The target is the cell division protein SepF from Mycoplasmatota, possibly a single domain of it.

Target sequence: MAKNKKAFDRVEFVLFNDDIDVLKTADKLLEGRPLIVNFEEFDKIEANKILTFLSGVIYALDGEIEQIQDKIFLFATKEDYKDGSLRKFVREHKE

Starting nanobody, numbered sequentially along the chain: QVQLQESGGGLVQAGGSLRLSCAASGSDFEIKQAGWYRQAPGKQREFVAISAGQLTIYAGSVKGRFTISRDNAKNTVYLQMNSLEPEDTAVYYCNVGIQRKIYWGQGTQVTVSA

Every structure and outcome here is a model's prediction of the interface, and none has been measured in a lab.

What happens when the nanobody's CDR2 takes two substitutions, Ala52 to Arg and Gly53 to Asp? The variant comes out far behind the starting design in the prediction. Ala52 only grazes target Asn38, Glu40, Gln69 and Ile72, and the Gly53 backbone hydrogen-bonds to Glu40. The variant has no reliable pose. Crowding or repulsion between Asp53 and Glu40 could be responsible, but the two changes cannot be separated.

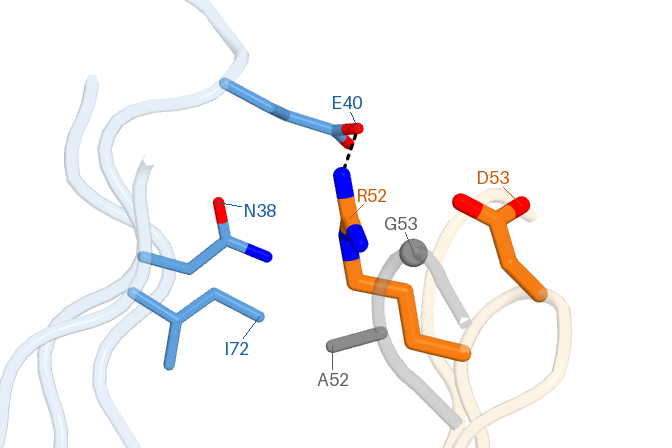
Ala52 to Arg and Gly53 to Asp with target Asn38, Glu40 and Ile72, showing old side chains in gray, new ones in orange and target residues in blue. Throughout, dashed lines are the polar contacts of just the one model drawn; the discussion ignores those that don't recur across predictions.

How does Leu55 to Phe, in CDR2, fare? It ranks worse. Leu55 rests against target Ile68, Ile72 and His93, whereas with Phe the model cannot place the nanobody confidently. A rigid ring may fit this surface less well than a branched chain.

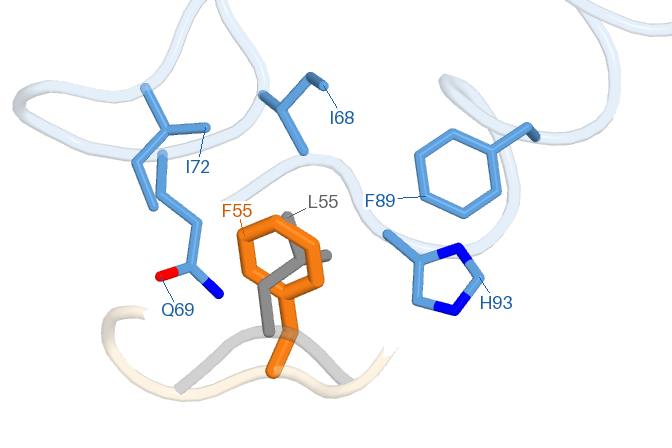
Leu55 to Phe with target Ile68, Gln69, Ile72, Phe89 and His93.

What does Ile57 to Leu do in CDR2? Predicted binding is reduced. Ile57 nestles among target Phe8, Phe13 and Phe89, and the Leu variant yields no dependable pose. Since the two side chains are isomers, this aromatic patch seems sensitive to where the chain branches.

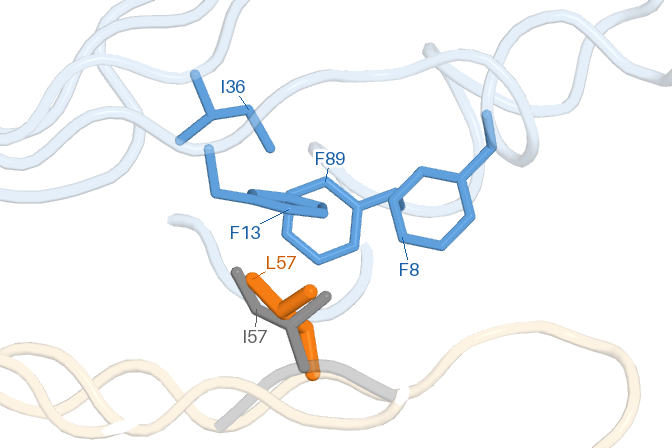
Ile57 to Leu with target Phe8, Phe13, Ile36 and Phe89.

What follows from Gly53 to Arg in CDR2 together with Arg100 to His in CDR3? The result is a large predicted loss. Gly53 has its backbone bond to target Glu40. Arg100 forms salt bridges with target Asp18 and Glu46, and both hydrogen-bonds to and lies against Asp18 and Glu41, touching Phe42 as well. Shorter, mostly neutral His is unlikely to do the same, but with no trustworthy pose either change could be at fault.

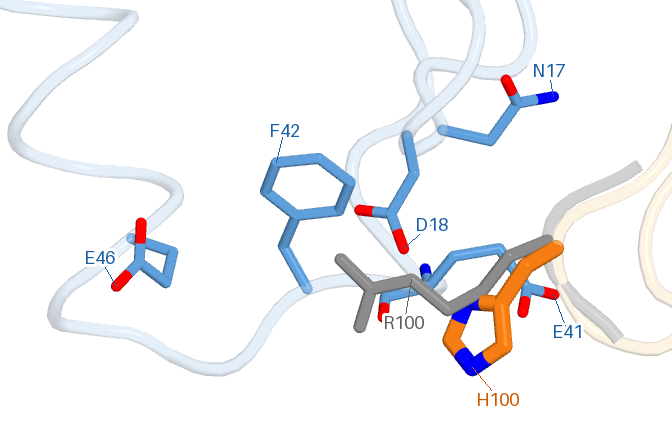
Arg100 to His with target Asn17, Asp18, Glu41, Phe42 and Glu46.

How does the model judge Ile102 to Ser, in CDR3? This variant comes out ahead and becomes the current lead. Ile102 leans on target Leu15, while Ser102 hydrogen-bonds to Asn17 and makes a backbone hydrogen bond with Asp19. A small polar residue appears to suit this target loop better than a hydrophobic one.

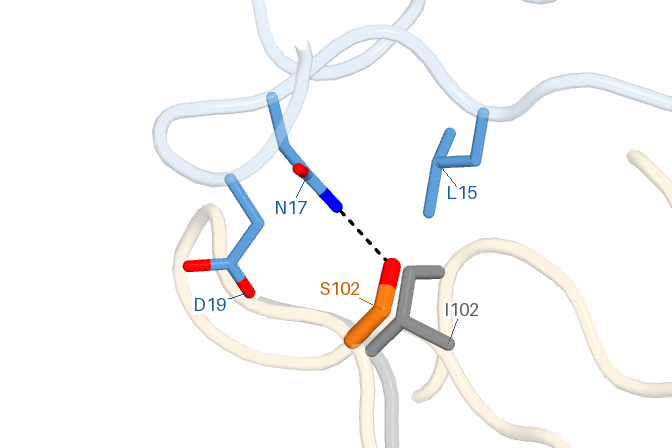
Ile102 to Ser with target Leu15, Asn17 and Asp19.

With Ser102 in place, what does Leu55 to Tyr do in CDR2? It ranks far worse. In the current lead, Leu55 contacts target Ile68, Gln69, Ile72 and His93, but the Tyr variant finds no convincing placement. As with Phe, an aromatic ring is probably the wrong shape here.

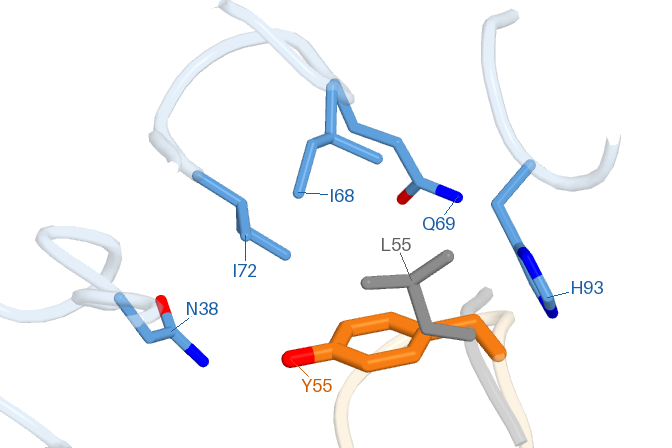
Leu55 to Tyr with target Asn38, Ile68, Gln69, Ile72 and His93.

What is the effect of Ile98 to Pro, in CDR3? By the model, the variant is much less likely to bind. Ile98 only brushes target Glu41, so lost contact hardly explains why no reliable pose emerges. Proline restricts the backbone and removes an amide hydrogen, which may distort the loop carrying Arg100 and Ser102.

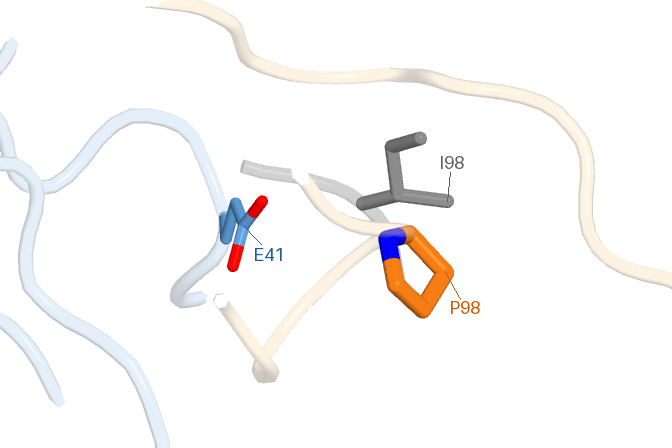
Ile98 to Pro with target Glu41.

How do Gly97 to Tyr and Ser102 to Asp, both in CDR3, fare together? They bring a predicted loss. Gly97 scarcely reaches target Leu15 and Glu41, whereas Tyr97 lies against Val14, Leu15 and Asn17. Asp102 keeps the hydrogen bond to Asn17 but puts a negative charge beside target Asp19, where Ser had a backbone bond.

The pose also shifts. Nanobody Tyr37 and Arg45 gain hydrogen bonds to target Phe13 and Arg33 respectively, and nanobody Glu46 pairs with target Lys5. Meanwhile Lys32 leaves target Glu41, and Gln33 and Gln54 lose their bonds to target Asn38 and Gln69. Bulk, repulsion or both may be to blame.

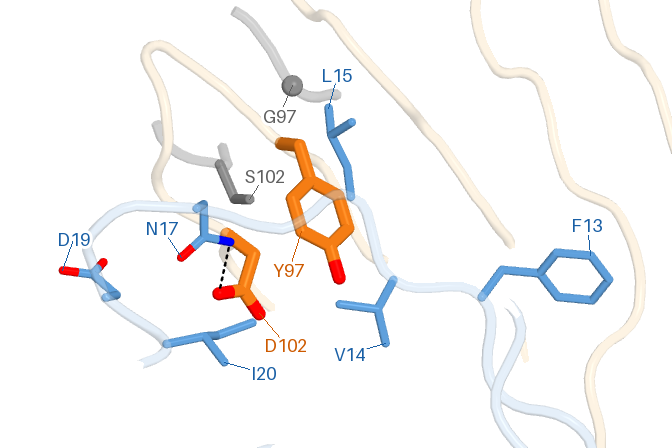
Gly97 to Tyr and Ser102 to Asp with target Phe13, Val14, Leu15, Asn17, Asp19 and Ile20.

What about Gly53 to Ile, in CDR2? It comes out behind the current lead in the prediction. Gly53 now only skims target Glu40, Gln69 and Ile72. Ile53 presses against Glu40, but neighboring Gln54 loses its backbone hydrogen bond to target Gln69. The loop may need glycine's small size or flexibility, which would also fit the paired variants carrying Asp or Arg here.

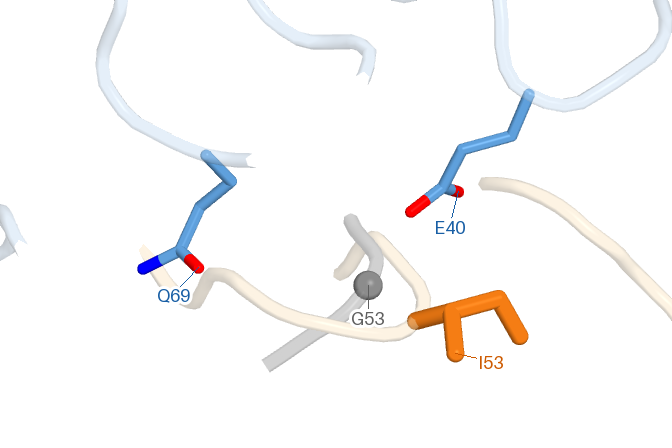
Gly53 to Ile with target Glu40 and Gln69.

How does Leu55 to Phe fare in CDR2 now that the lead carries Ser102? Again it ranks worse. This time there is a pose: Phe55 keeps Leu's contacts with target Gln69, Ile72 and His93, but trades Ile68 for Phe89. Reaching another aromatic residue does not seem to make up for the altered fit.

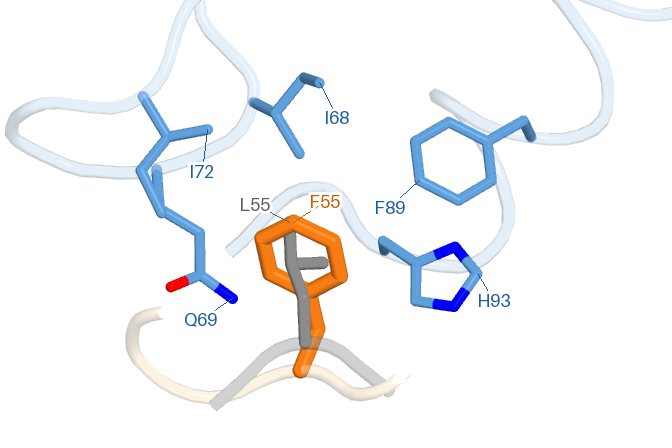
Leu55 to Phe with target Ile68, Gln69, Ile72, Phe89 and His93.

What does Gly97 to Val do on its own in CDR3? Predicted binding is reduced. Val97 settles against target Glu41, which Gly hardly reached, while nanobody Ala52 gains contact with target Asn38 and Gly53 a backbone bond to Glu40. However, Ile57 leaves target Phe8, Arg100 loses its hydrogen bond to the Glu41 backbone, and Ser102 loses its bond to Asn17. As with Tyr, a side chain here seems to unsettle contacts elsewhere.

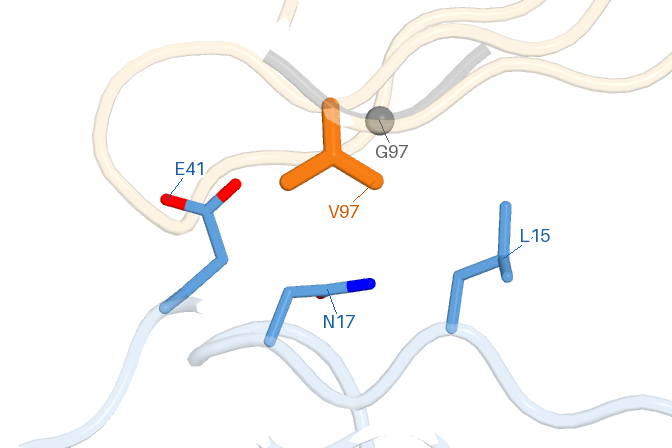
Gly97 to Val with target Leu15, Asn17 and Glu41.

Where does Ile50 to Phe, in CDR2, leave the design? It falls behind in the prediction. Both side chains rest on target Phe13. Farther off, nanobody Gln99 gains a backbone hydrogen bond to target Glu41, but Ser102 loses its bonds to Asn17 and Asp19. The larger ring may nudge the nanobody enough to disturb CDR3.

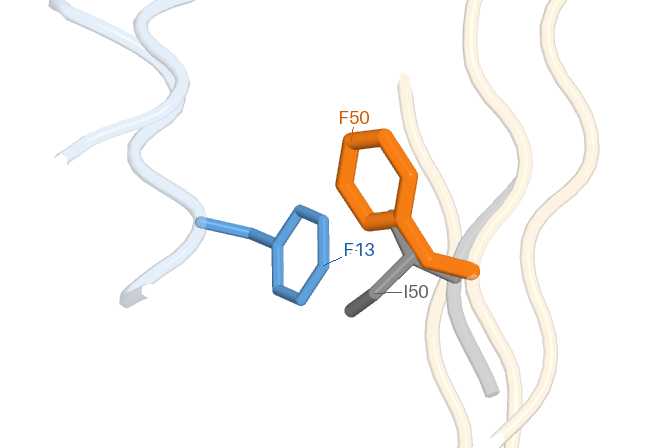
Ile50 to Phe with target Phe13.

What comes of Asp28 to Thr and Lys32 to Val, both in CDR1? The pair gives a predicted gain, and the current lead now carries Thr28, Val32 and Ser102. Position 28 has no lasting target contact before or after. Lys32 lies against target Leu15 and Glu41, while Val32 lies against Glu40 and Glu41. Compact Val may fit this loop better, or removing Asp28's charge may help against an acidic surface, but neither substitution is tested alone.

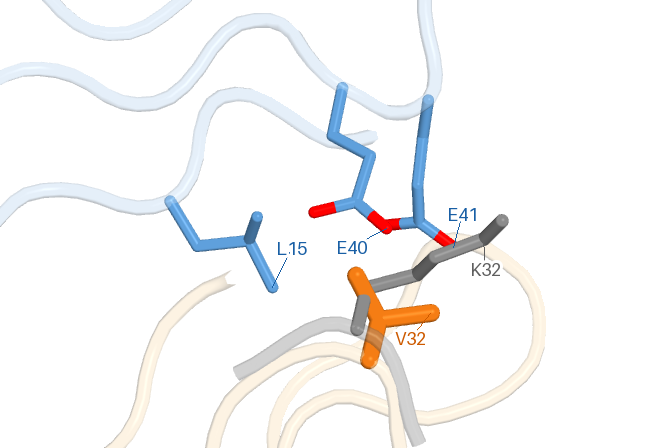
Lys32 to Val with target Leu15, Glu40 and Glu41.

How does Arg100 to Gly, in CDR3, change the prediction? The variant ranks far worse. Gly100 keeps the backbone hydrogen bonds with target Asp18 and Glu41. It loses the salt bridge to Asp18, the side-chain bond to the Glu41 backbone, and the packing against Asp18, Glu41 and Phe42. This single substitution points to the long, positive side chain as a major contributor.

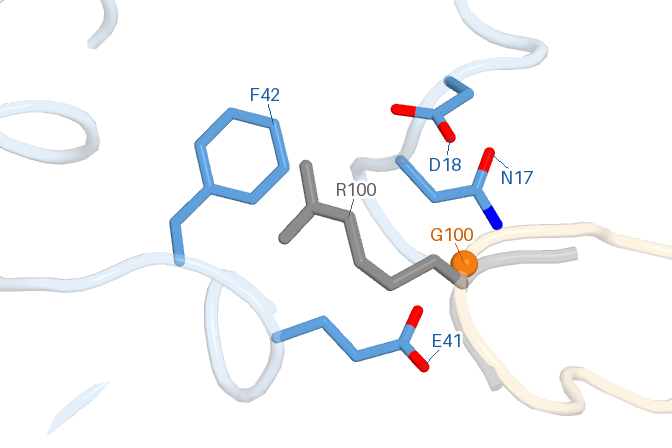
Arg100 to Gly with target Asn17, Asp18, Glu41 and Phe42.

What happens with Val32 to Lys in CDR1 and Ser102 to Gln in CDR3? Predicted binding is greatly reduced. Lys32 touches target Glu41 but gives up Val's contact with Glu40. Gln102 rests on target Leu15, as Ile did, without Ser's bonds to Asn17 and Asp19. Polarity alone may not be enough at 102, though the loss cannot be divided between the substitutions.

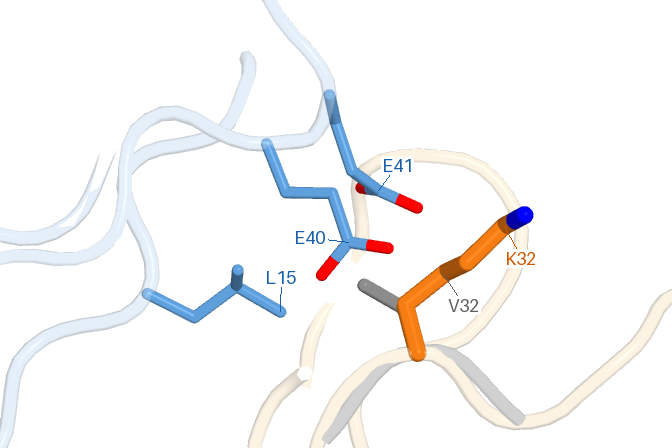
Val32 to Lys with target Leu15, Glu40 and Glu41.

What does the model make of Tyr58 to Gly, in CDR2? Predicted binding is essentially unchanged, and the current lead keeps Tyr58. Either residue only grazes target Phe8, so the ring appears to add little to the interface.

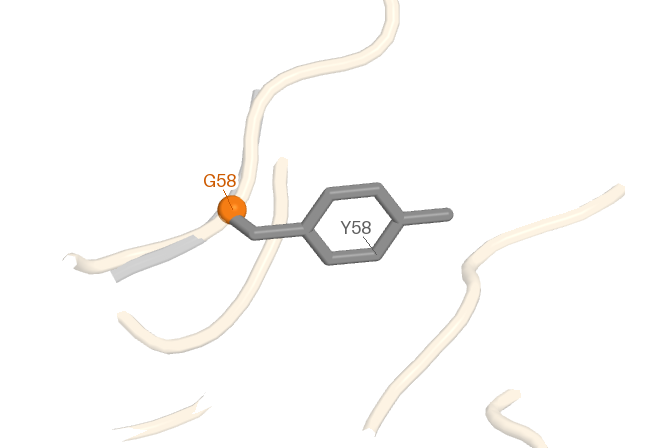
Tyr58 to Gly, with no target residue near enough to draw.

How does the lead respond to Ile50 to Arg in CDR2 plus Arg100 to Lys in CDR3? It suffers a large predicted loss. Ile50 had rested on target Phe13 and Arg100 had engaged Asp18, Glu41 and Phe42, but the variant cannot be placed with confidence. Arg50 would bring charge to a hydrophobic contact, and Lys100 keeps the charge without Arg's broad hydrogen-bonding group. Either could account for the result.

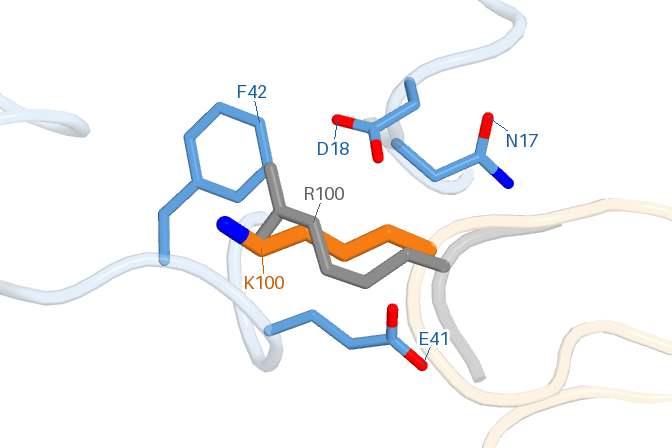
Arg100 to Lys with target Asn17, Asp18, Glu41 and Phe42.

What does Ala52 to Ile do in CDR2? It ranks better and becomes the current lead. Ala52 scarcely reaches target Asn38 and Ile72, whereas Ile52 sits snugly against both. Nanobody Phe47 loses contact with target Phe8, and Leu55 with Ile68 and Ile72, yet filling this gap apparently outweighs those losses. The earlier variant with Arg52 suggests that not every larger residue will do, although it also carried Asp53.

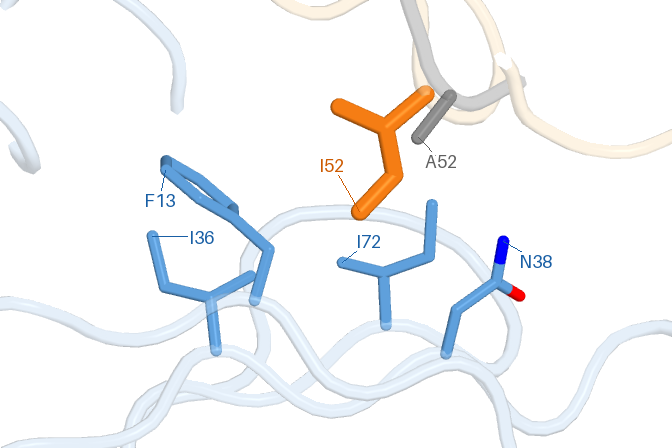
Ala52 to Ile with target Phe13, Ile36, Asn38 and Ile72.

How does Gln33 to Ile, in CDR1, fare? It comes out far behind in the prediction. Gln33 lies against target Leu15 and hydrogen-bonds to Asn38, and the Ile variant has no dependable pose. Ile's side chain cannot make that bond, which is a likely reason.

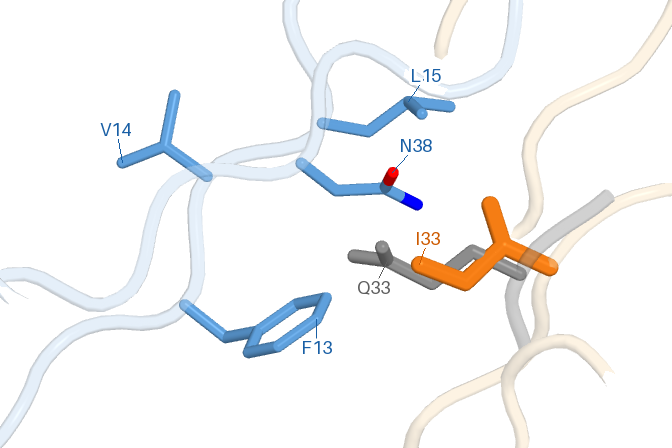
Gln33 to Ile with target Phe13, Val14, Leu15 and Asn38.

The best design overall carries Asp28 to Thr, Lys32 to Val, Ala52 to Ile and Ile102 to Ser. It ranks far better than the start, with a confidently predicted interface.

Final sequence: QVQLQESGGGLVQAGGSLRLSCAASGSTFEIVQAGWYRQAPGKQREFVAISIGQLTIYAGSVKGRFTISRDNAKNTVYLQMNSLEPEDTAVYYCNVGIQRKSYWGQGTQVTVSA

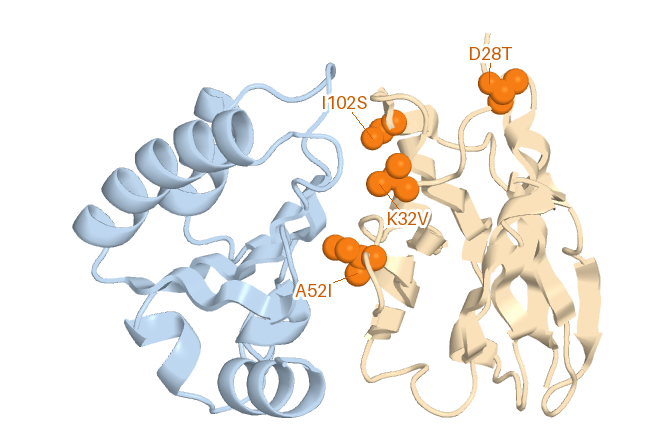
The final complex, with the target in pale blue, the nanobody in pale orange and the side chains that differ from the start as orange spheres.

Against the target's acidic loops, the predictions favor Arg100 reaching Asp18 and Glu41, and a small, neutral Ser102 bonding to Asn17 and Asp19. Val32 suits target Glu40 and Glu41, with its credit shared with Thr28. On the target's strands and nearby helices, they favor Gln33 bonding to Asn38 and branched aliphatic side chains: Ile50 on Phe13, Ile52 on Asn38 and Ile72, Leu55 on Gln69 and His93, and Ile57 among Phe8, Phe13 and Phe89.

The predictions disfavor aromatic rings at nanobody positions 50 and 55, Leu at 57, Ile at 33, Pro at 98, added bulk at Gly53 or Gly97, and loss of the Arg100 side chain. Negative charge beside target Asp19 or Glu40 is also suspect, though seen only in paired substitutions.